How does a helical protein bind a surface where greasy side chains lie next to charged ones? It has to cover the nonpolar groups while leaving the charges either paired or in water. Our target, a C40 family peptidase from Dialister, poses this problem with a site built from loops, strands and a helical stretch, and our binder is an 85-residue minibinder of three helices. All structures and outcomes here are computed, and none has been checked by experiment.

Target sequence: MLENKDFTDLLGIPFDKVKCWELVQEVYRRNHVHLPNYDEIPCIGEKYKYTGFAPVKEPSEGDICVYDLLGHGVDHAAVYLGNNMIIHATVPNGVCIERFSRYRPRLKGVYRYGNTRH

Starting binder sequence: HLSPEEKKQREMLKDSLFWYEVVKAEIELVQKSKEMLENHRGELSPEELEMYQEALEDGPEEKYQQQLRELEELIQKLEDFIASQ

Predicted complex (target, then binder):
């Protein structure tokens, strides 16, 4: 669940300034959670129990969606905003809000941040 | 040693090529979704039917084709820059 949902100032930022994981980090930073600077997205899908995330079947607001967009392993991440919407960084549109369903065929997992040891 | 600017341009080329393939895959999905819904509807599970219907609702093929053309132009500019180094 996101206490701060105001991301309008992020929209349109070019990919060379904010990449996909960096966008996820910024959404979480605005909600007082500092995610590690992973070099690649696969870390969250592989290390979820050590990073404060748990896999879930259905996305809810604030969940991280991870994708295998090209079929060679997890290569992209987005934050679910609710109502079939994600926010993510892309090359064609920069940072943008798009329908979750657009990328659903490539979805590899949904992860919810929570208190791992409370 | 590559300059910081050239390193940035090479990284952007890699990312642009990645997203070119992503958009191309979206176009292929839209085209397949039209075929499946027109010619194979009775053979589809409820989950498959929903997936193909959503693919057609999420974006017209023209939108993705325009994105593909814009990516081709960006890729060409990046390749020209790198080749001039």
């Amino acid at each position: 669940m996101l206490e701060n949902k105001d991301f309008t100032d992020l929209l349109g930022i070019p990919f060379d300034k904010v990449k996909c994981w960096e966008l996820v980090q910024e959404v979480y930073r605005r909600n007082h959670v500092h995610l590690p600077n992973y070099d690649e997205i696969p870390c969250i899908g592989e290390k979820y129990k050590y990073t404060g995330f748990a896999p879930v079947k259905e996305p809810s607001e604030g969940d991280i969606c991870v994708y295998d967009l090209l079929g060679h392993g997890v290569d992209h991440a987005a934050v679910y905003l609710g109502n079939n919407m994600i926010i993510h960084a892309t090359v064609p549109n920069g940072v943008c809000i798009e329908r979750f369903s657009r990328y659903r065929p490539r979805l590899k997992g949904v992860y919810r941040y929570g208190n791992t040891r409370h | 040693h590559l300059s910081p600017e050239e390193k940035k341009q090479r990284e952007m080329l890699k990312d642009s090529l990645f997203w070119y393939e992503v958009v191309k895959a979206e176009i292929e999905l839209v085209q397949k979704s039209k075929e499946m819904l027109e010619n194979h509807r009775g053979e589809l599970s409820p989950e498959e039917l929903e997936m193909y219907q959503e693919a057609l609702e999420d974006g017209p093929e023209e939108k993705y084709q325009q994105q593909l053309r814009e990516l081709e132009e960006l890729i060409q500019k990046l390749e020209d820059f790198i080749a001039s180094q």

In the starting model, binder helix 1 lays Phe18, Trp19 and Val22 across a patch that includes target Leu69, Leu70, Val91 and Pro92. Helix 2 and the following loop meet the target between Arg99 and Pro105, and helix 3 reaches target Val91, Pro92 and Arg102. Each design is made from, and compared with, the current lead, initially this starting binder.

The first design carries Glu57Gln and is predicted to be neutral. This binder loop residue only grazes target Arg99, and the amide grazes both Arg99 and Ser101, so there is little close charge pairing to lose. Some packing against target Ser101 and Pro105 disappears elsewhere without evident cost. Neutral substitutions are not carried forward.

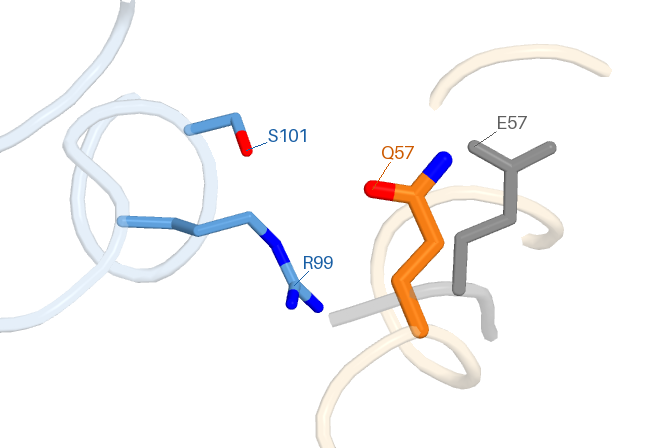
Glu57Gln with target Arg99 and Ser101, the old side chain in gray, the new in orange and target residues in blue. Throughout, dashed lines are the polar contacts of just the one model drawn; the description keeps to bonds found in a majority of the models.

Asp15Glu with Glu21Met, both in helix 1, is disfavored by the calculation. The longer acid at 15 still rests on target Phe15 but loses its salt bridge to Lys19, while methionine at 21 touches target Leu70 as glutamate did. The lost ion pair is a plausible cause, although neither substitution is tested alone.

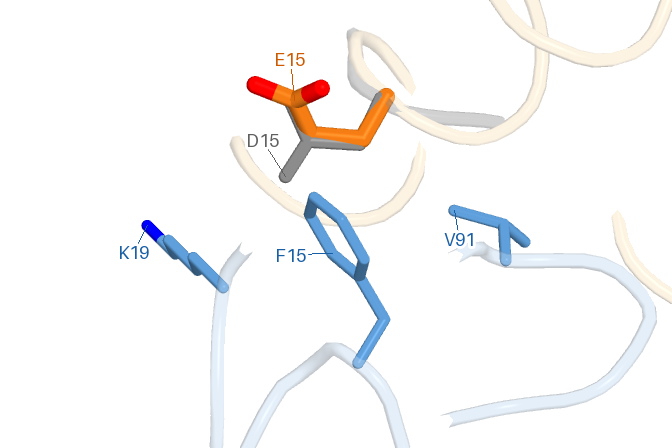
Asp15Glu beside target Phe15, Lys19 and Val91.

Combining Glu11Ala and Phe18Tyr leaves predicted binding about the same. Alanine gives up the salt bridge from helix 1 to target Lys19. Tyrosine keeps the ring against target Leu69, Leu70 and Asp75 and adds a hydrogen bond to Asp75. Loss and gain may cancel, or both may be small.

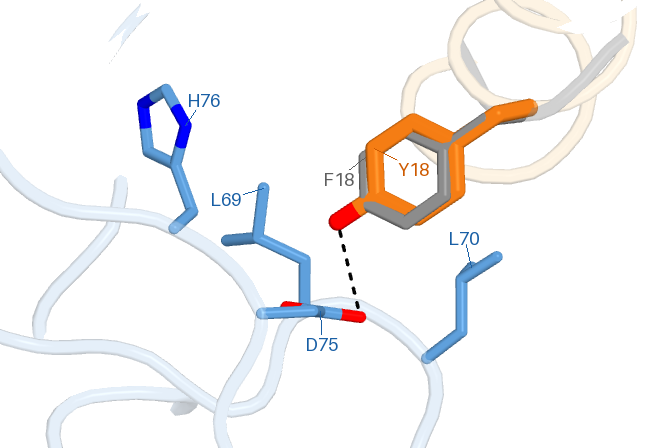
Phe18Tyr among target Leu69, Leu70, Asp75 and His76.

Glu54Pro is predicted to be strongly deleterious. In helix 2, glutamate lies against target Ser101 and pairs with Arg104; with proline, the binder cannot be placed reliably. Proline removes the polar side chain and also lacks the backbone NH that a helix uses for hydrogen bonding, and either could contribute.

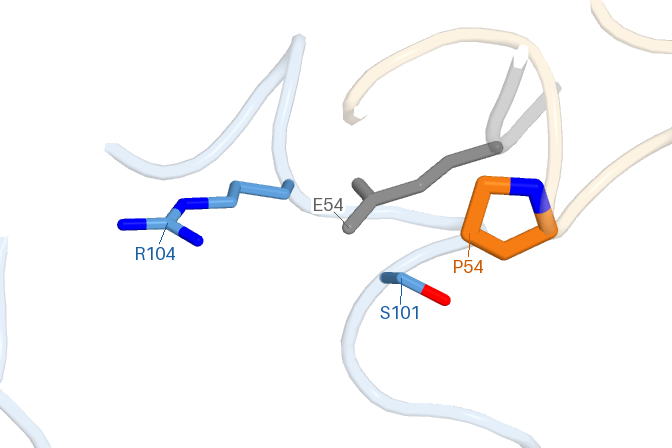
Glu54Pro with target Ser101 and Arg104.

The design with Glu21Met and Leu71Tyr is expected to be a much weaker binder. In the current lead these positions touch target Leu70 and Val91, respectively, but the variant yields no trustworthy complex. A bulky phenol on helix 3 may fit poorly beside Val91, though its effect cannot be separated from that of the methionine.

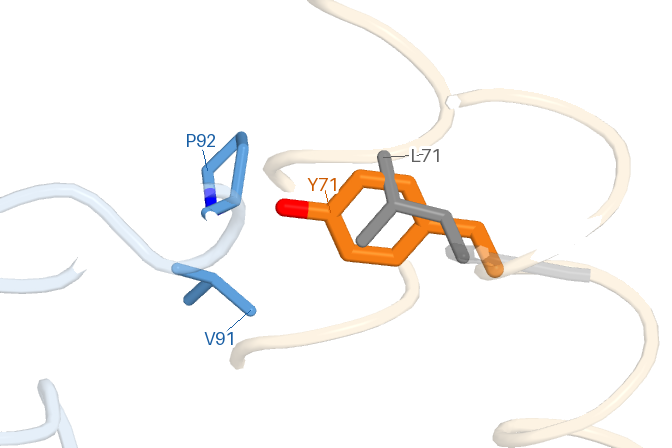
Leu71Tyr near target Val91 and Pro92.

The next substitution, Glu54Leu, is heavily disfavored. The binder shifts, leucine meets target Tyr103 in place of Ser101 and Arg104, and binder Met51 leaves target Pro105. A nonpolar side chain here appears to prefer different neighbors, so a new hydrophobic contact can come at the expense of the original arrangement.

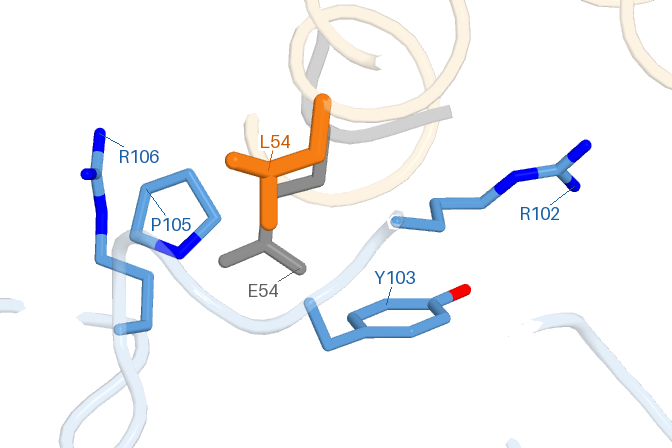
Glu54Leu with target Arg102, Tyr103, Pro105 and Arg106, the old binder superimposed on the new pose.

Met51Phe together with Glu54Ile is predicted to destabilize the complex greatly. Helix 2 originally presents Met51 to target Pro105 and Glu54 to target Ser101 and Arg104. Now the binder docks differently, with phenylalanine against target Leu69, Thr90, Pro92 and Tyr103, and isoleucine against Arg102, Tyr103 and Arg106. The greasier helix 2 seems to compete for the patch that helix 1 occupied.

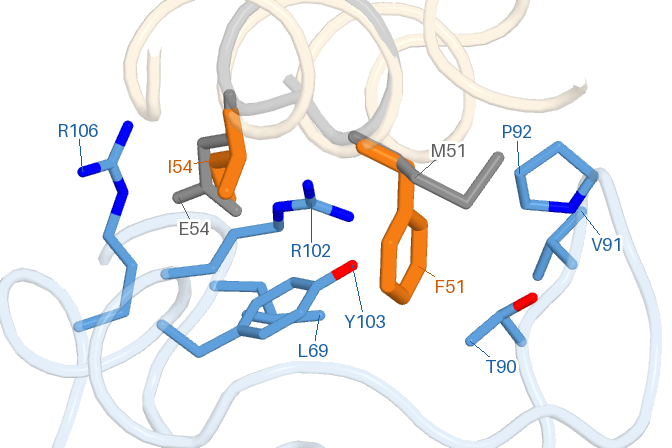
Met51Phe and Glu54Ile with target residues including Leu69, Pro92, Arg102 and Tyr103, the old binder superimposed on the new pose.

With Leu71Met and Leu74Thr in helix 3, the calculation shows no clear preference. Flexible methionine keeps the contact with target Val91 and extends to Pro92, while threonine loses a marginal touch on Val91. This edge of the interface appears to tolerate modest changes in shape.

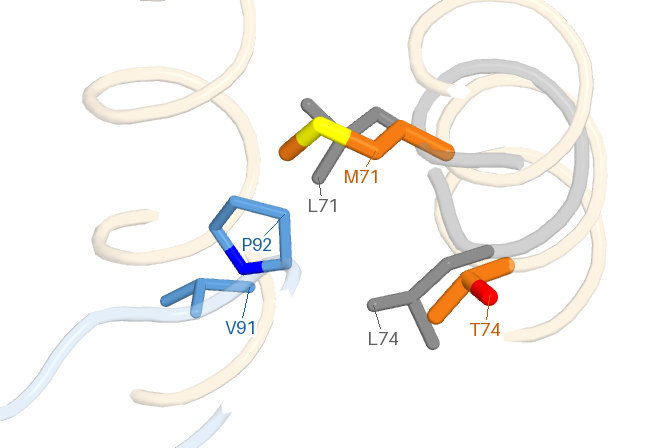
Leu71Met and Leu74Thr with target Val91 and Pro92.

Glu54Asp is predicted to be neutral. The shorter acid holds no persistent contact with the target, giving up Ser101 and Arg104, and binder Met51 loses target Pro105. The Arg104 salt bridge therefore looks dispensable, and its loss alone cannot explain the earlier results at 54. Keeping a polar residue there may matter more.

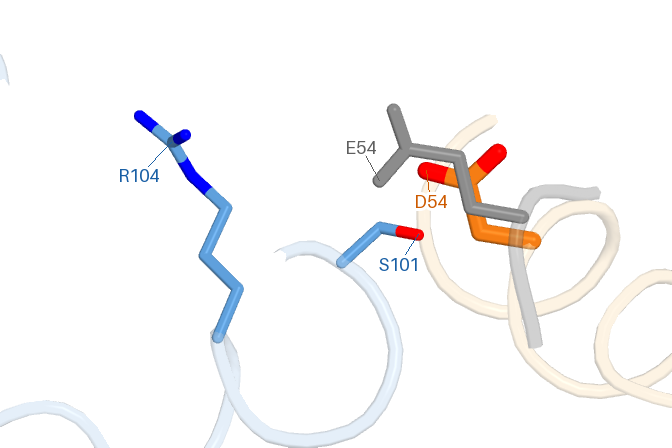
Glu54Asp with target Ser101 and Arg104.

Pairing Glu26Gln with Glu35Asp in helix 1 is strongly disfavored by the calculation. Binder Glu26 only brushes target Arg102 and Tyr103, and Glu35 has no lasting target contact, yet the variant has no dependable docking geometry. Direct contacts explain little here, although removing a negative charge near arginine could weaken longer-range attraction.

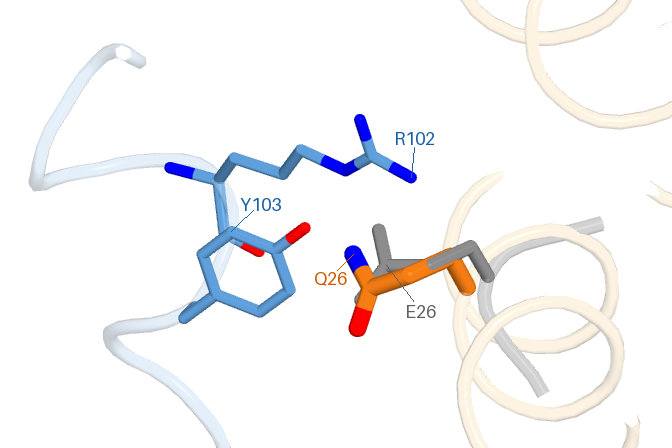
Glu26Gln with target Arg102 and Tyr103, the variant superimposed on the earlier pose.

Glu54Ile alone is expected to give a far weaker binder. The glutamate that met target Ser101 and Arg104 is gone, and no credible placement emerges, so isoleucine is damaging even without Met51Phe. Its branched side chain suits helices poorly, but leucine suits them well and also fares badly, which points to lost polarity as the shared problem.

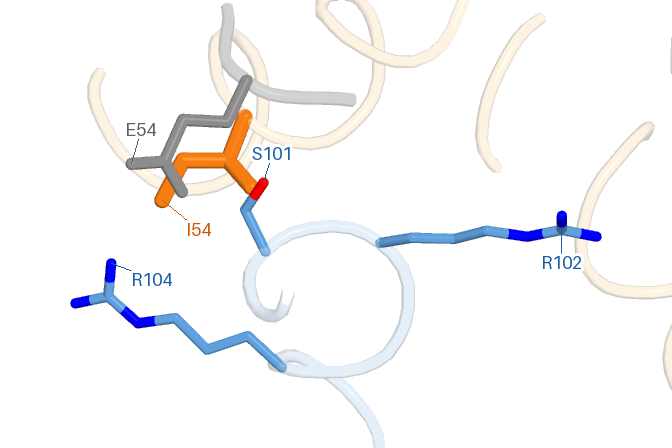
Glu54Ile with target Ser101, Arg102 and Arg104, the variant superimposed on the earlier pose.

Leu74Ala makes essentially no difference to predicted binding. Leucine barely reaches target Val91, and alanine makes no regular contact. Trimming a side chain to a methyl group tests what the rest of it contributes, and here that seems to be little.

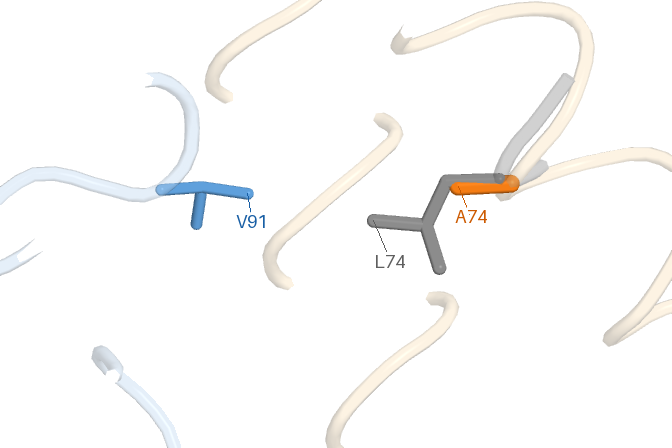
Leu74Ala with target Val91.

For Glu26Met, the prediction is a large destabilization. An acid at the fringe of target Arg102 and Tyr103 becomes a nonpolar chain, and the binder's position becomes uncertain. This single substitution shows that position 26 matters despite its sparse contacts. Both designs that remove its charge fare badly, suggesting an electrostatic role.

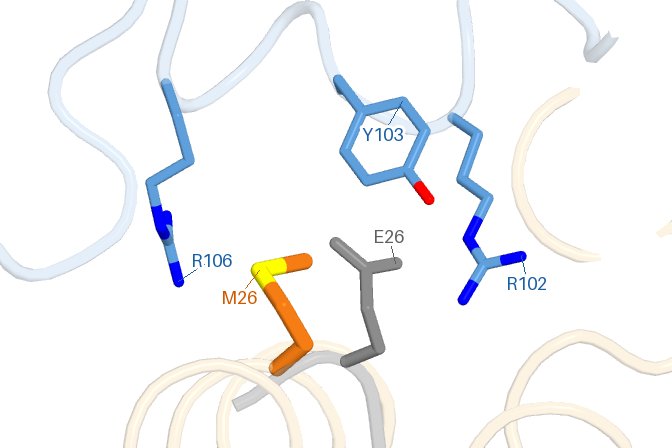
Glu26Met with target Arg102, Tyr103 and Arg106, the variant superimposed on the earlier pose.

Glu26Asp is predicted to be beneficial, and this design becomes the current lead. Where glutamate made only glancing contacts, aspartate forms salt bridges with target Arg102 and Arg106. The charge is unchanged and the chain is one methylene shorter, so the gain probably comes from holding the carboxylate in a better position relative to the guanidinium groups.

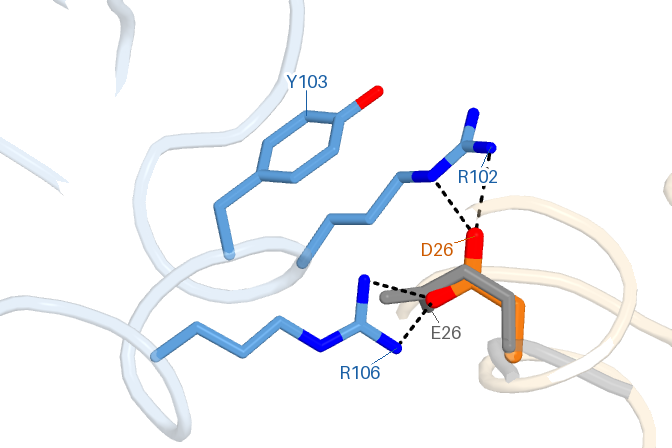
Glu26Asp with target Arg102, Tyr103 and Arg106.

On this background, Trp19Phe plus Val22Ile is predicted to be highly deleterious. Tryptophan spans target Leu69, His76, Thr90, Val91, Pro92 and Tyr103, whereas the smaller ring misses Leu69 and Tyr103. Position 22 trades target Leu69 and Leu70 for Tyr103 and Arg106. Binder Phe18 also slips from target Leu70 and Asp75 toward His76, and binder Asp15 loses its bridge to Lys19. Together, these conservative-looking substitutions seem to upset the fit along helix 1.

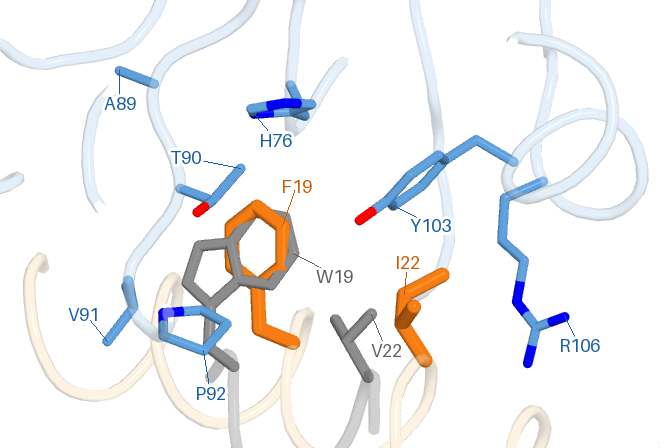
Trp19Phe and Val22Ile with target His76, Ala89, Thr90, Val91, Pro92, Tyr103 and Arg106.

A design bearing Asp15Tyr and Val23Phe is expected to bind more weakly. Tyrosine lies against target Phe15 and Lys19 but cannot form the salt bridge. Phenylalanine presses on target Pro92 and Arg102, which valine hardly reached, while binder Trp19 loses Pro92. Either the missing charge or crowding near the tryptophan could be responsible.

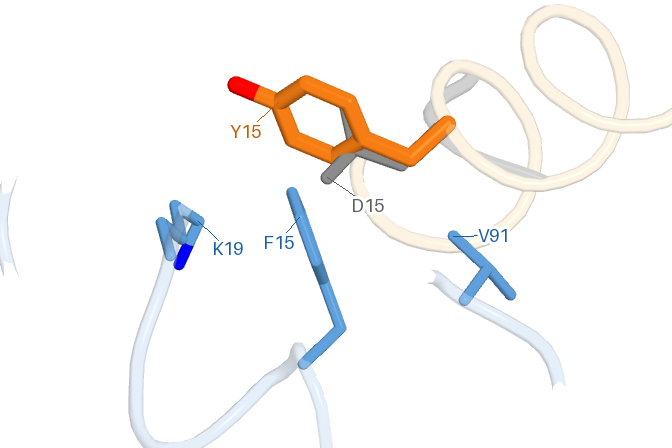
Asp15Tyr beside target Phe15, Lys19 and Val91.

Gln53Glu with Leu78Gln is favored by the calculation, and both join Asp26 in the current lead. Neither position, in helices 2 and 3 respectively, contacts the target consistently before or after, and binder Asp58 even loses a hydrogen bond to the backbone of target Arg102. The contacts do not explain this gain. Extra negative charge on a binder facing an arginine-rich site is one possibility.

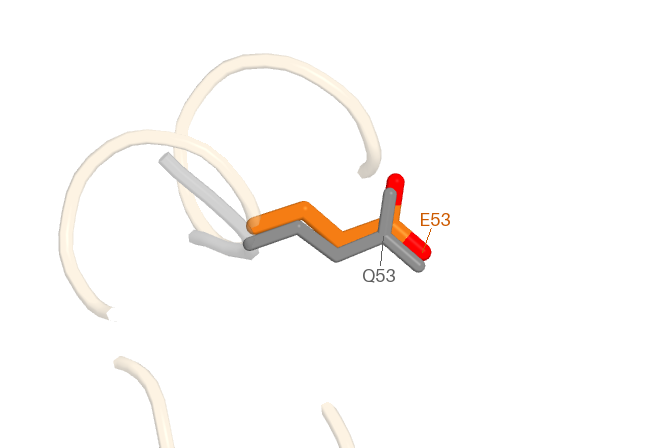
Gln53Glu, with no target residue near enough to draw.

Gln67Glu is predicted to stabilize the complex and is added to the current lead. In helix 3, the glutamine's hydrogen bond to target Arg102 becomes a salt bridge, and glutamate also touches target Pro92 and hydrogen-bonds to Asn93. Binder Leu71 gains contact with target Val91. The new carboxylate sits near the like charge of target Glu98, but binder Lys63 now pairs with that residue and may offset the repulsion.

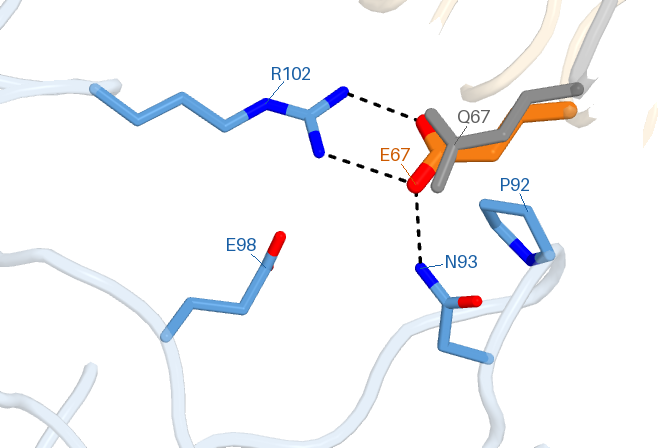
Gln67Glu among target Pro92, Asn93, Glu98 and Arg102.

Glu54Asn comes out neutral in the calculation and is not retained. Asparagine stays against target Ser101 but gives up Arg104, and binder Leu29 loses target Pro105. Since an uncharged amide is tolerated here, as aspartate was earlier, position 54 appears to need polarity more than charge.

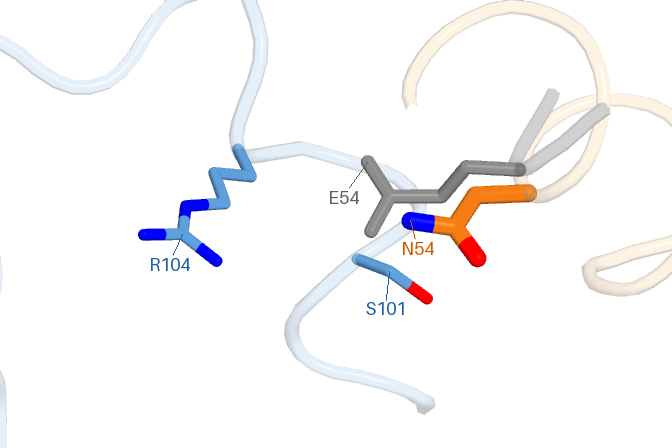
Glu54Asn with target Ser101 and Arg104.

The best design overall carries Glu26Asp, Gln53Glu, Gln67Glu and Leu78Gln. It is expected to be a much stronger binder than the start, and its interface is modelled with confidence.

Final binder sequence: HLSPEEKKQREMLKDSLFWYEVVKADIELVQKSKEMLENHRGELSPEELEMYEEALEDGPEEKYQQELRELEELIQKQEDFIASQ

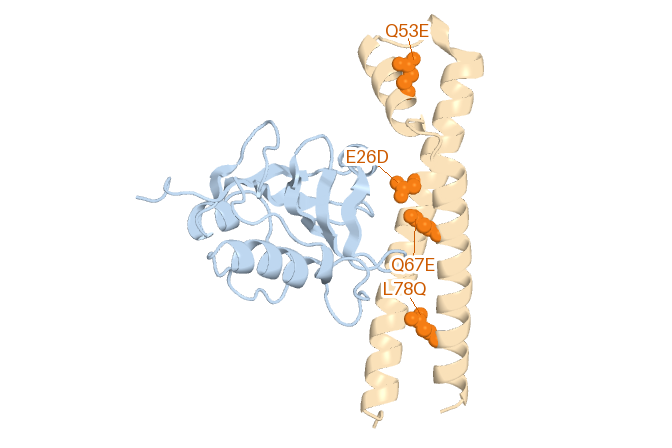
The whole final complex, with the target in pale blue, the binder in pale orange and side chains that differ from the start as orange spheres.

For this target, the predictions favor a closely fitted nonpolar center on binder helix 1. An aromatic ring at 18 and valine at 22 cover target Leu69 and Leu70, while tryptophan at 19 reaches from Leu69 to Pro92 and Tyr103. Trp19 and Val22 are best kept, although they were changed only as a pair. At the edge, binder position 71 accepts leucine or methionine against target Val91, and position 74 can be small.

Around that center, the predictions favor acids of suitable length: aspartate at 26 for target Arg102 and Arg106, glutamate at 67 for Arg102, and probably aspartate at 15 for Lys19. Binder Glu57 and Asp58 pair with target Arg99 in the final model, though glutamine at 57 was tolerated at the start. Binder position 54 does well with glutamate, aspartate or asparagine, and Glu53 with Gln78 helps without steady target contact.

The calculations argue against removing the charge at binder position 26 and against proline or greasy side chains at 54. Less certainly, because the evidence comes from paired substitutions, they also discourage replacing Asp15, putting methionine at 21, or adding large rings at 23 and 71.